The binder, a nanobody, covers the side of a helix and an adjoining strand on a thiamine-binding protein domain-containing protein from Thermotogota. This surface mixes charged and hydrophobic side chains.

Target sequence: MPKVTVSIKVIPAVEDGRLHEVIDRAIEKISSWGMKYEVGPSNTTVEGEFEEIMDRVKELVRYLEQFAKRFVLQLDIDYKVGGITIEEKVSKYR

Starting nanobody: EVQLVESGGGVVQPGGSLRLSCVASRILSYNSLMAWYRQTPGNQRDWLATISGDGYTTYADSVKGRFTVSRDNAKNTVYLQMNSLRPEDTALYYCRDLRRNYWGQGTLVTVSS

All structures are computed, and every change in binding comes from a model's rating of the predicted interface rather than from measurement. Numbering is sequential along each chain, following no antibody scheme. Mutations are in the nanobody, and the residues they touch are the target's. Each candidate is compared with the parent sequence, the best design so far.

## Candidate 1

In CDR3, R96 hydrogen-bonds to the backbone of target S31, while L98 packs on E28 and makes a backbone hydrogen bond to Y37. What do R96F and L98F do?

Prediction: The candidate scores far below the parent sequence, with no reliable pose. Phenylalanine cannot donate arginine's hydrogen bond, which may contribute.

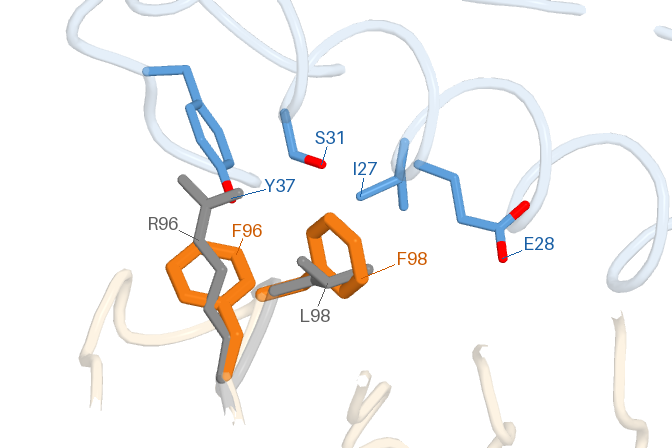
R96F and L98F laid onto the parent pose near target S31 and Y37, with old side chains gray, new ones orange and target residues blue. These views use one predicted model apiece and draw its polar contacts as dashes; only those that persist from model to model count as bonds in the text.

## Candidate 2

Y56 in CDR2 rests on target E21. What if Y56F accompanies L98F, beside target E28 and Y37?

Prediction: Predicted affinity falls sharply, and the model cannot place the binder confidently. L98F is a shared suspect, though the lost tyrosine hydroxyl could also matter.

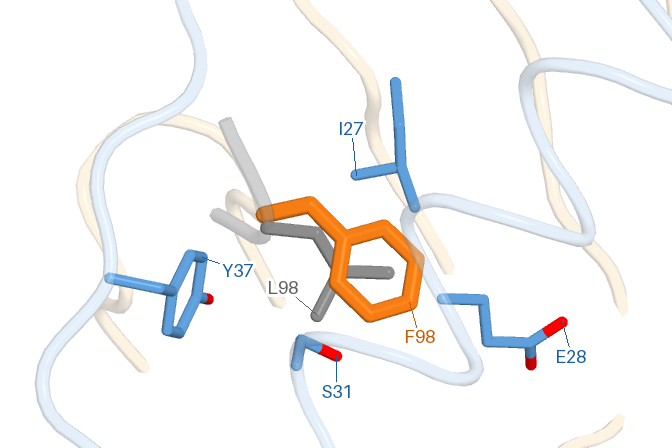
L98F beside target I27, E28, S31 and Y37.

## Candidate 3

S52 in CDR2 grazes target D24. How does S52T fare with R96F, at the contact with target S31?

Prediction: It is far inferior by the score and has no dependable pose. Losing the arginine's hydrogen bond is again a plausible cause.

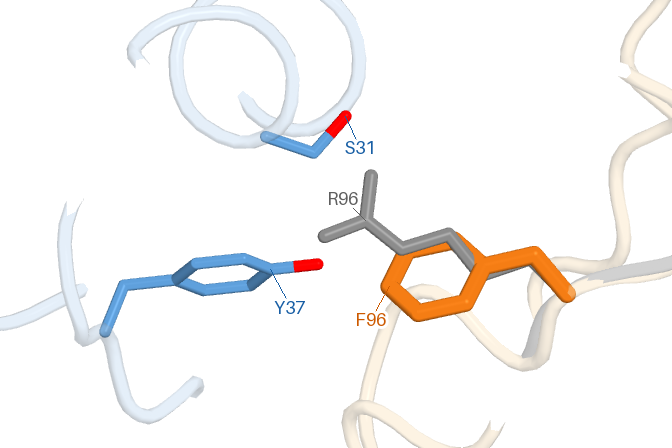
R96F laid onto the parent pose near target S31 and Y37.

## Candidate 4

What about two branched side chains, Y56V over target E21 and L98I beside E28?

Prediction: Predicted affinity is lower and the pose uncertain. Valine may be too short to replace the ring's packing.

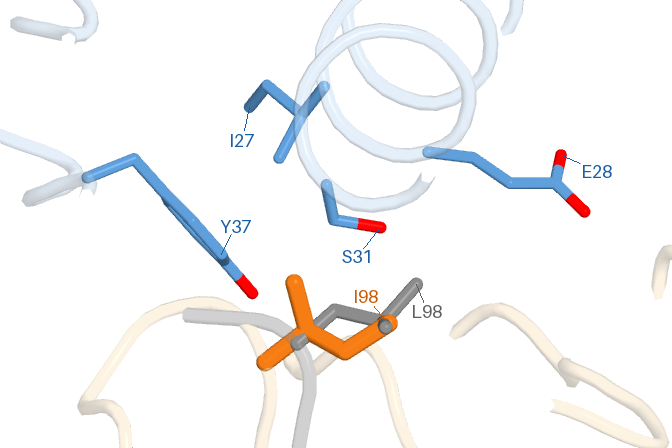
L98I near target I27, E28, S31 and Y37.

## Candidate 5

L33 in CDR1 packs on target D24 and I27, D54 hydrogen-bonds to H20, Y56 meets E21, and N101 lies against Y37. What follows from L33K, D54Y, Y56F and N101Y?

Prediction: Predicted affinity drops steeply, with no convincing pose. Lysine's charge may suit the hydrophobic I27 poorly, but four changes obscure the cause.

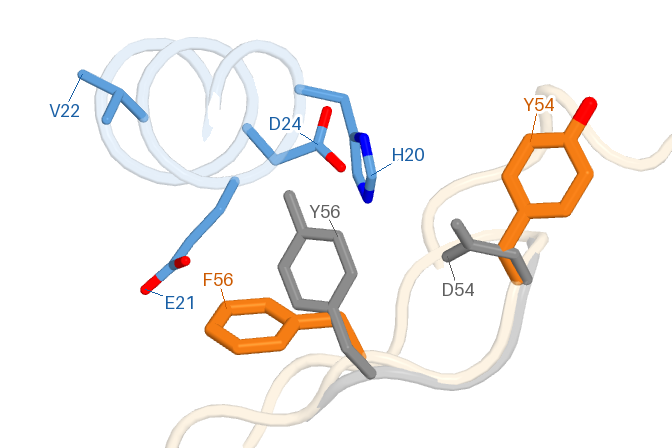
D54Y and Y56F laid onto the parent pose near target H20, E21 and D24.

## Candidate 6

T50 hydrogen-bonds to target E28, Y56 touches E21, Y59 has no steady partner, and R99 forms a salt bridge with D24 and packs on V39. How do T50R, Y56L, Y59F and R99F fare?

Prediction: They score below the parent sequence, leaving the pose unresolved. Removing two polar links to target acids may contribute.

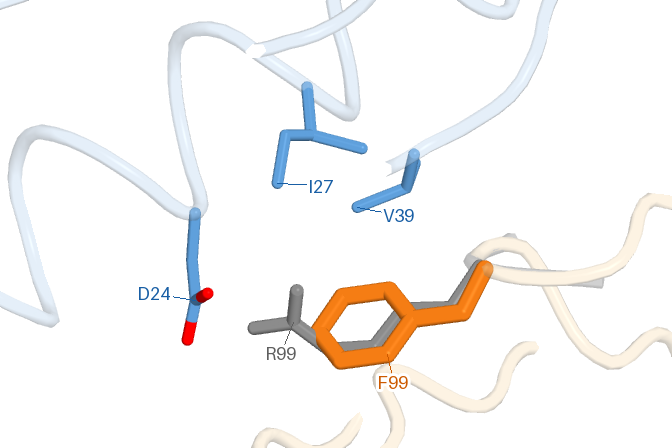
R99F near target D24, I27 and V39.

## Candidate 7

T50L, Y56N, L98F and N101W alter residues touching target E21, E28 and Y37. What is their joint effect?

Prediction: Predicted affinity is much lower, and no trustworthy pose emerges. Two large rings might crowd the target strand.

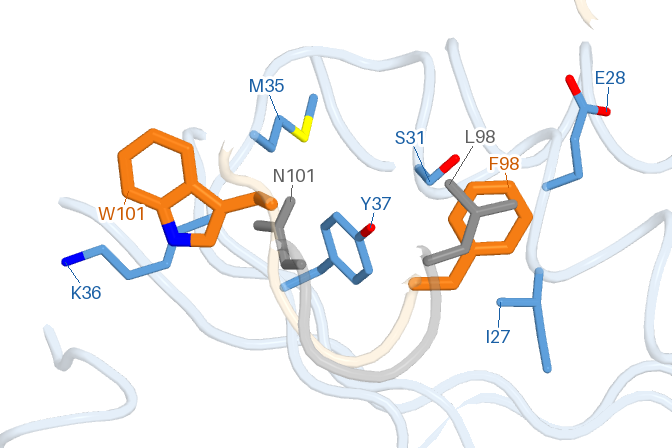
L98F and N101W near target S31, K36 and Y37.

## Candidate 8

What happens when Y59Q, at a position without steady contact, joins L98Y, beside target E28 and Y37?

Prediction: The pair scores far below the parent sequence, without a settled pose. Every ring tried at 98 has accompanied a large drop, suggesting limited room.

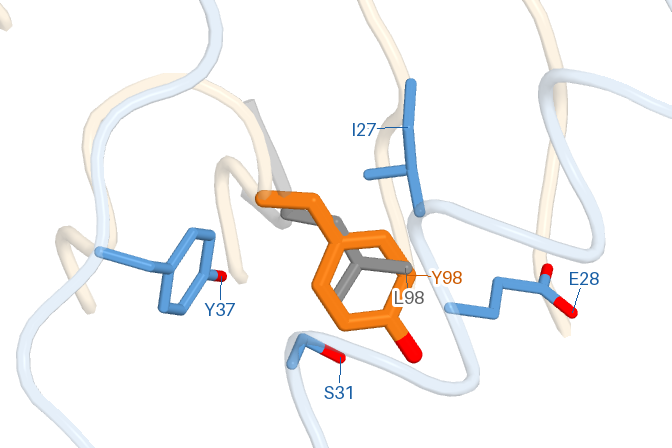
L98Y near target I27, E28, S31 and Y37.

## Candidate 9

T58 packs on target R25 and, like T50, hydrogen-bonds to E28. What do T50I and T58L do alongside Y56H, over E21, and L98I, by the strand?

Prediction: Predicted affinity is about unchanged, and the parent sequence stays. In a shifted pose, I50 packs on target E28, H56 on H20, and L58 on E21 and R25, while I98 keeps leucine's contacts. The D54 hydrogen bond and R99 salt bridge disappear. The nanobody's own Y37 now hydrogen-bonds to target E28, perhaps compensating for the threonines.

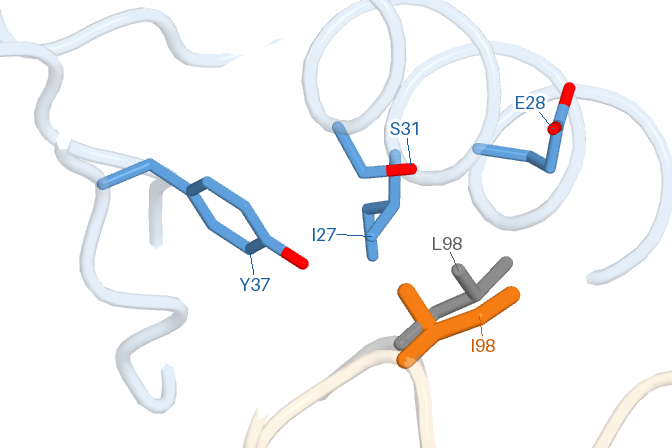
L98I beside target I27, E28, S31 and Y37.

## Candidate 10

How do S52T, near target D24, and L98V, against E28 and Y37, compare with the parent sequence?

Prediction: They are far inferior by the score. With no reliable pose, contacts cannot explain why such modest changes cost so much.

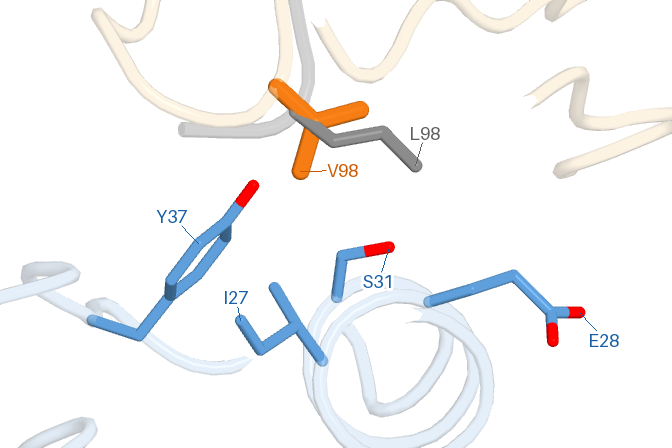
L98V near target I27, E28, S31 and Y37.

## Candidate 11

L33F, Y56D and R96T change residues touching target D24, I27, E21 and S31. What happens when Y59R, outside the steady contacts, is added?

Prediction: Predicted affinity falls a long way, and placement is uncertain. Aspartate may be repelled by target E21, and threonine probably cannot reach S31.

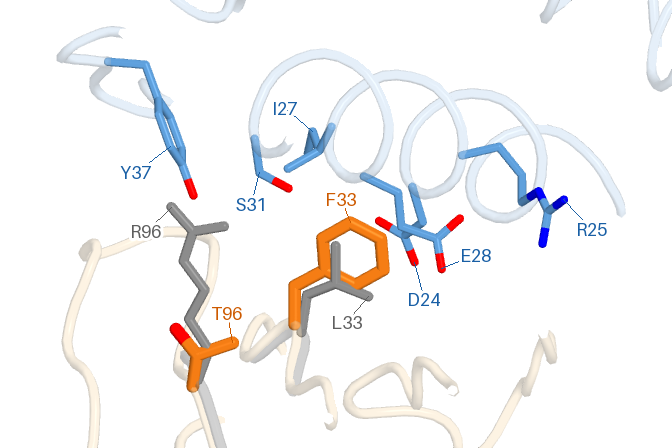
L33F and R96T laid onto the parent pose near target D24, I27 and S31.

## Candidate 12

T58V, R96K and N101Y alter contacts with target R25, E28, S31 and Y37. How do they fare with Y59K, which replaces a noncontacting residue?

Prediction: The candidate scores far lower and lacks a credible pose. Lysine keeps the charge at 96, so arginine's shape may matter, though the other mutations could be responsible.

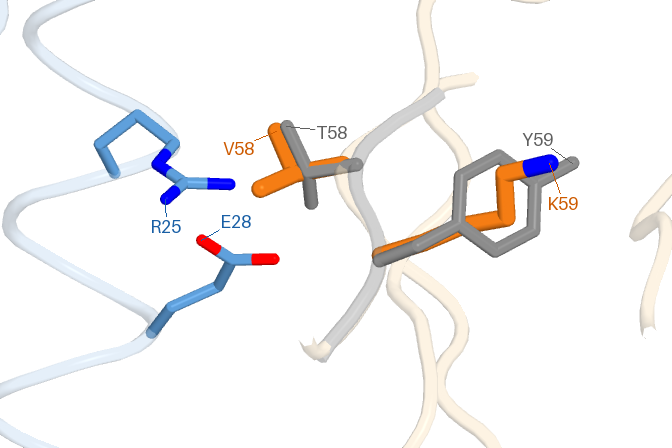
T58V and Y59K laid onto the parent pose near target R25 and E28.

## Candidate 13

In CDR1, N31 has no steady contact and L33 packs on target D24 and I27. What do N31D and L33G do?

Prediction: Predicted affinity rises, and this becomes the parent sequence. D31 brushes target D24, and G33 brushes E28. The pose shifts: binder S52 hydrogen-bonds to target R25 and E28, and binder Y37 to the backbone of target S31, while D54 and T58 lose their bonds to H20 and E28. Removing the leucine may allow this repositioning.

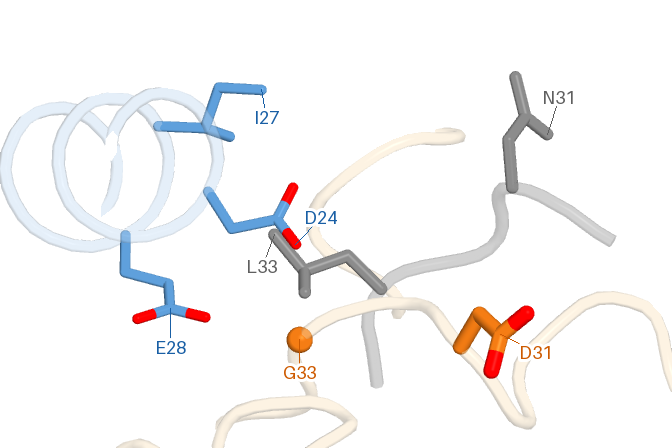
N31D and L33G near target D24, I27 and E28.

## Candidate 14

Now G33 grazes target E28, Y56 packs on R25 and F67 and hydrogen-bonds to Q66, T58 grazes Y63, and R99 pairs with D24. What comes of G33L, Y56W, T58S and R99Y?

Prediction: The candidate is superior by the score, and all four carry forward. The pose moves again. Restored L33 packs on target D24, I27 and E28, and W56 on D24, R25 and E28. S58 hydrogen-bonds to E28, while Y99 bonds to D24 and packs on I27 and V39. Binder S52 loses its bonds, but T50, R96 and N101 regain their starting contacts. Broader packing with polar partners for the acids probably helps, though no single mutation can be credited.

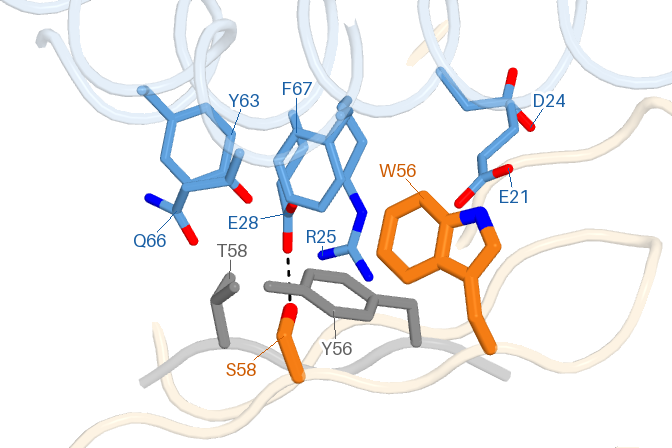
Y56W and T58S near target D24, R25 and E28.

## Candidate 15

D54 now sits close to the like charge of target D24, and R100 has no steady contact. What do D54G and R100K change?

Prediction: Predicted affinity is higher, making this the parent sequence. Neither new residue contacts the target steadily. Relief of repulsion is a likely reason, although R100K may contribute.

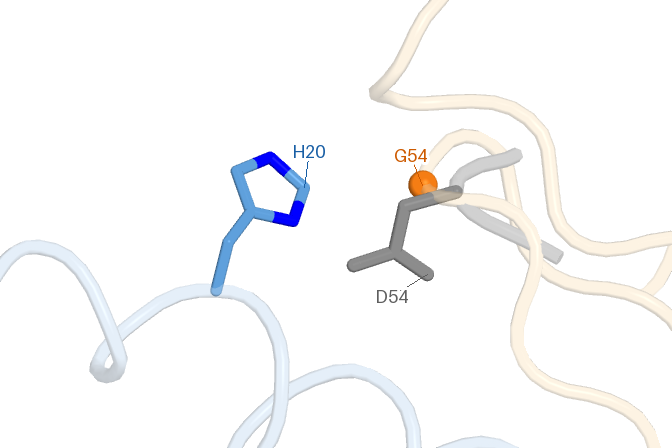
D54G near target H20.

## Candidate 16

S58 hydrogen-bonds to target E28, and the backbone of L98 to Y37. What about S58G with L98V?

Prediction: Predicted affinity falls sharply. V98 keeps the backbone bond, but G58 has no steady contact and L33 leaves target I27. R96 gains a bond to target Y37 and Y99 packs on D24, apparently too little to offset the lost hydroxyl and packing.

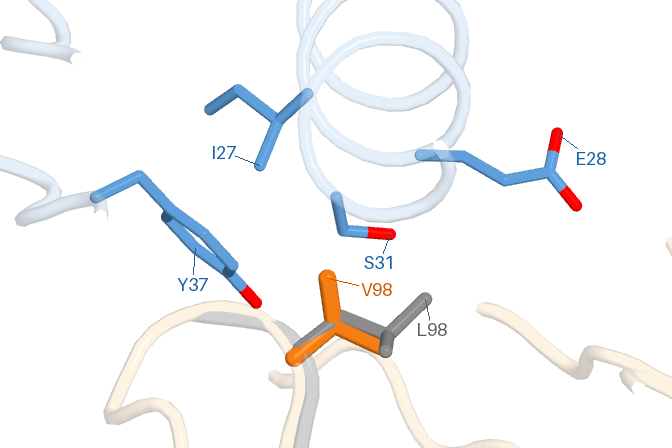
L98V beside target I27, E28, S31 and Y37.

## Candidate 17

Y30 packs on target H20, D31 grazes it, W56 covers D24, R25 and E28, and S58 bonds to E28. How do Y30K, D31Q, W56N and S58E fare?

Prediction: They score far below the parent sequence. K30 loses contact, Q31 only brushes target H20 and D24, and N56 brushes E21 and R25. E58 forms a salt bridge with R25 but also lies against the acidic E28. Lost aromatic packing and charge repulsion probably outweigh that bridge.

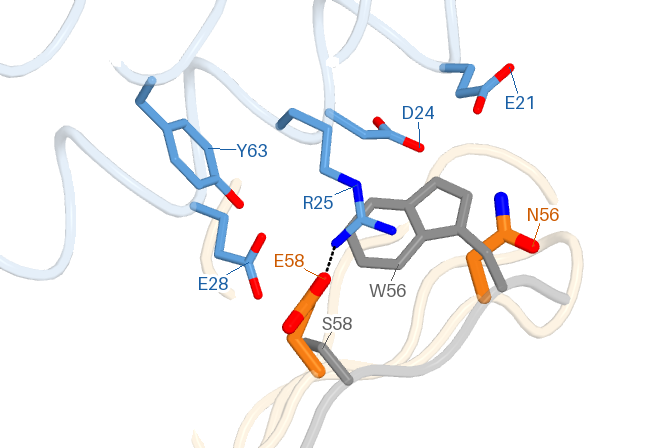
W56N and S58E near target E21, D24, R25 and E28.

## Candidate 18

L33, S58, L98 and Y99 together touch target D24, I27, E28, Y37 and V39. What results from L33V, S58F, L98N and Y99E?

Prediction: Predicted affinity is far lower, with no dependable pose. Glutamate at 99 would face the acidic target D24, and phenylalanine at 58 has no hydroxyl for E28, so both may contribute.

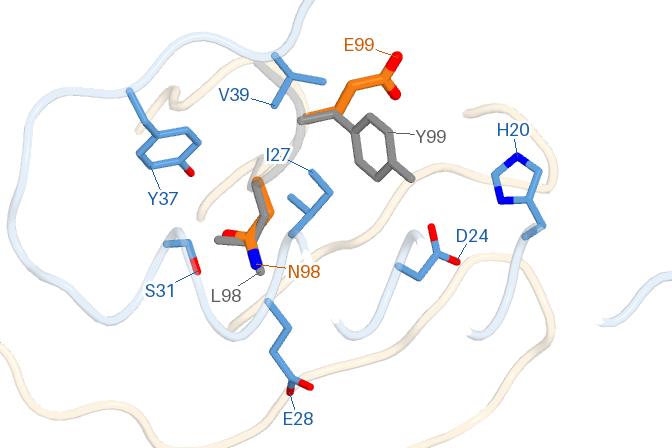
L98N and Y99E laid onto the parent pose near target D24, Y37 and V39.

## What the predictions favor

The best design is candidate 15, carrying N31D, D54G, Y56W, T58S, R99Y and R100K. It scores far above the start, with a moderately confident predicted interface.

Final sequence: EVQLVESGGGVVQPGGSLRLSCVASRILSYDSLMAWYRQTPGNQRDWLATISGGGWTSYADSVKGRFTVSRDNAKNTVYLQMNSLRPEDTALYYCRDLYKNYWGQGTLVTVSS

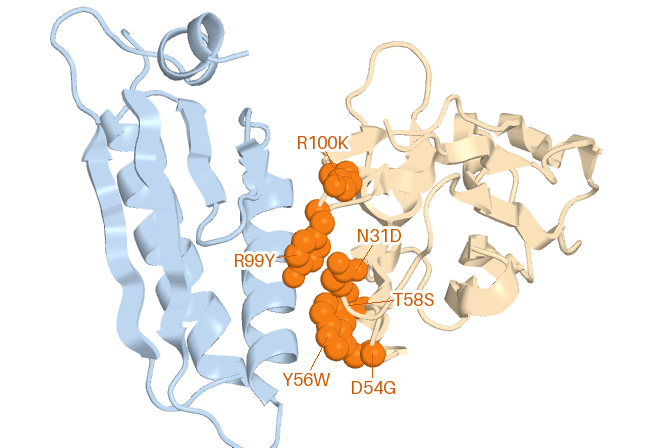
The final complex, target pale blue and binder pale orange, with side chains that differ from the start as orange spheres.

Along the target helix, the predictions favor broad packing: binder Y30 on H20, L33 on D24, I27 and E28, and W56 on D24, R25 and E28. They favor hydroxyls for the acids, with binder T50 and S58 bonding to E28, and Y99 bonding to D24 while covering I27 and V39. Toward the strand, they favor keeping binder R96 for the backbone of target S31, and L98 and N101 for hydrogen bonds to target Y37.

Since mutations always came in groups, the cautions are inferences. The predictions argue against rings at binder position 98, replacing R96, shrinking W56, and putting acidic side chains at 54, 56, 58 or 99, close to the target's own acids.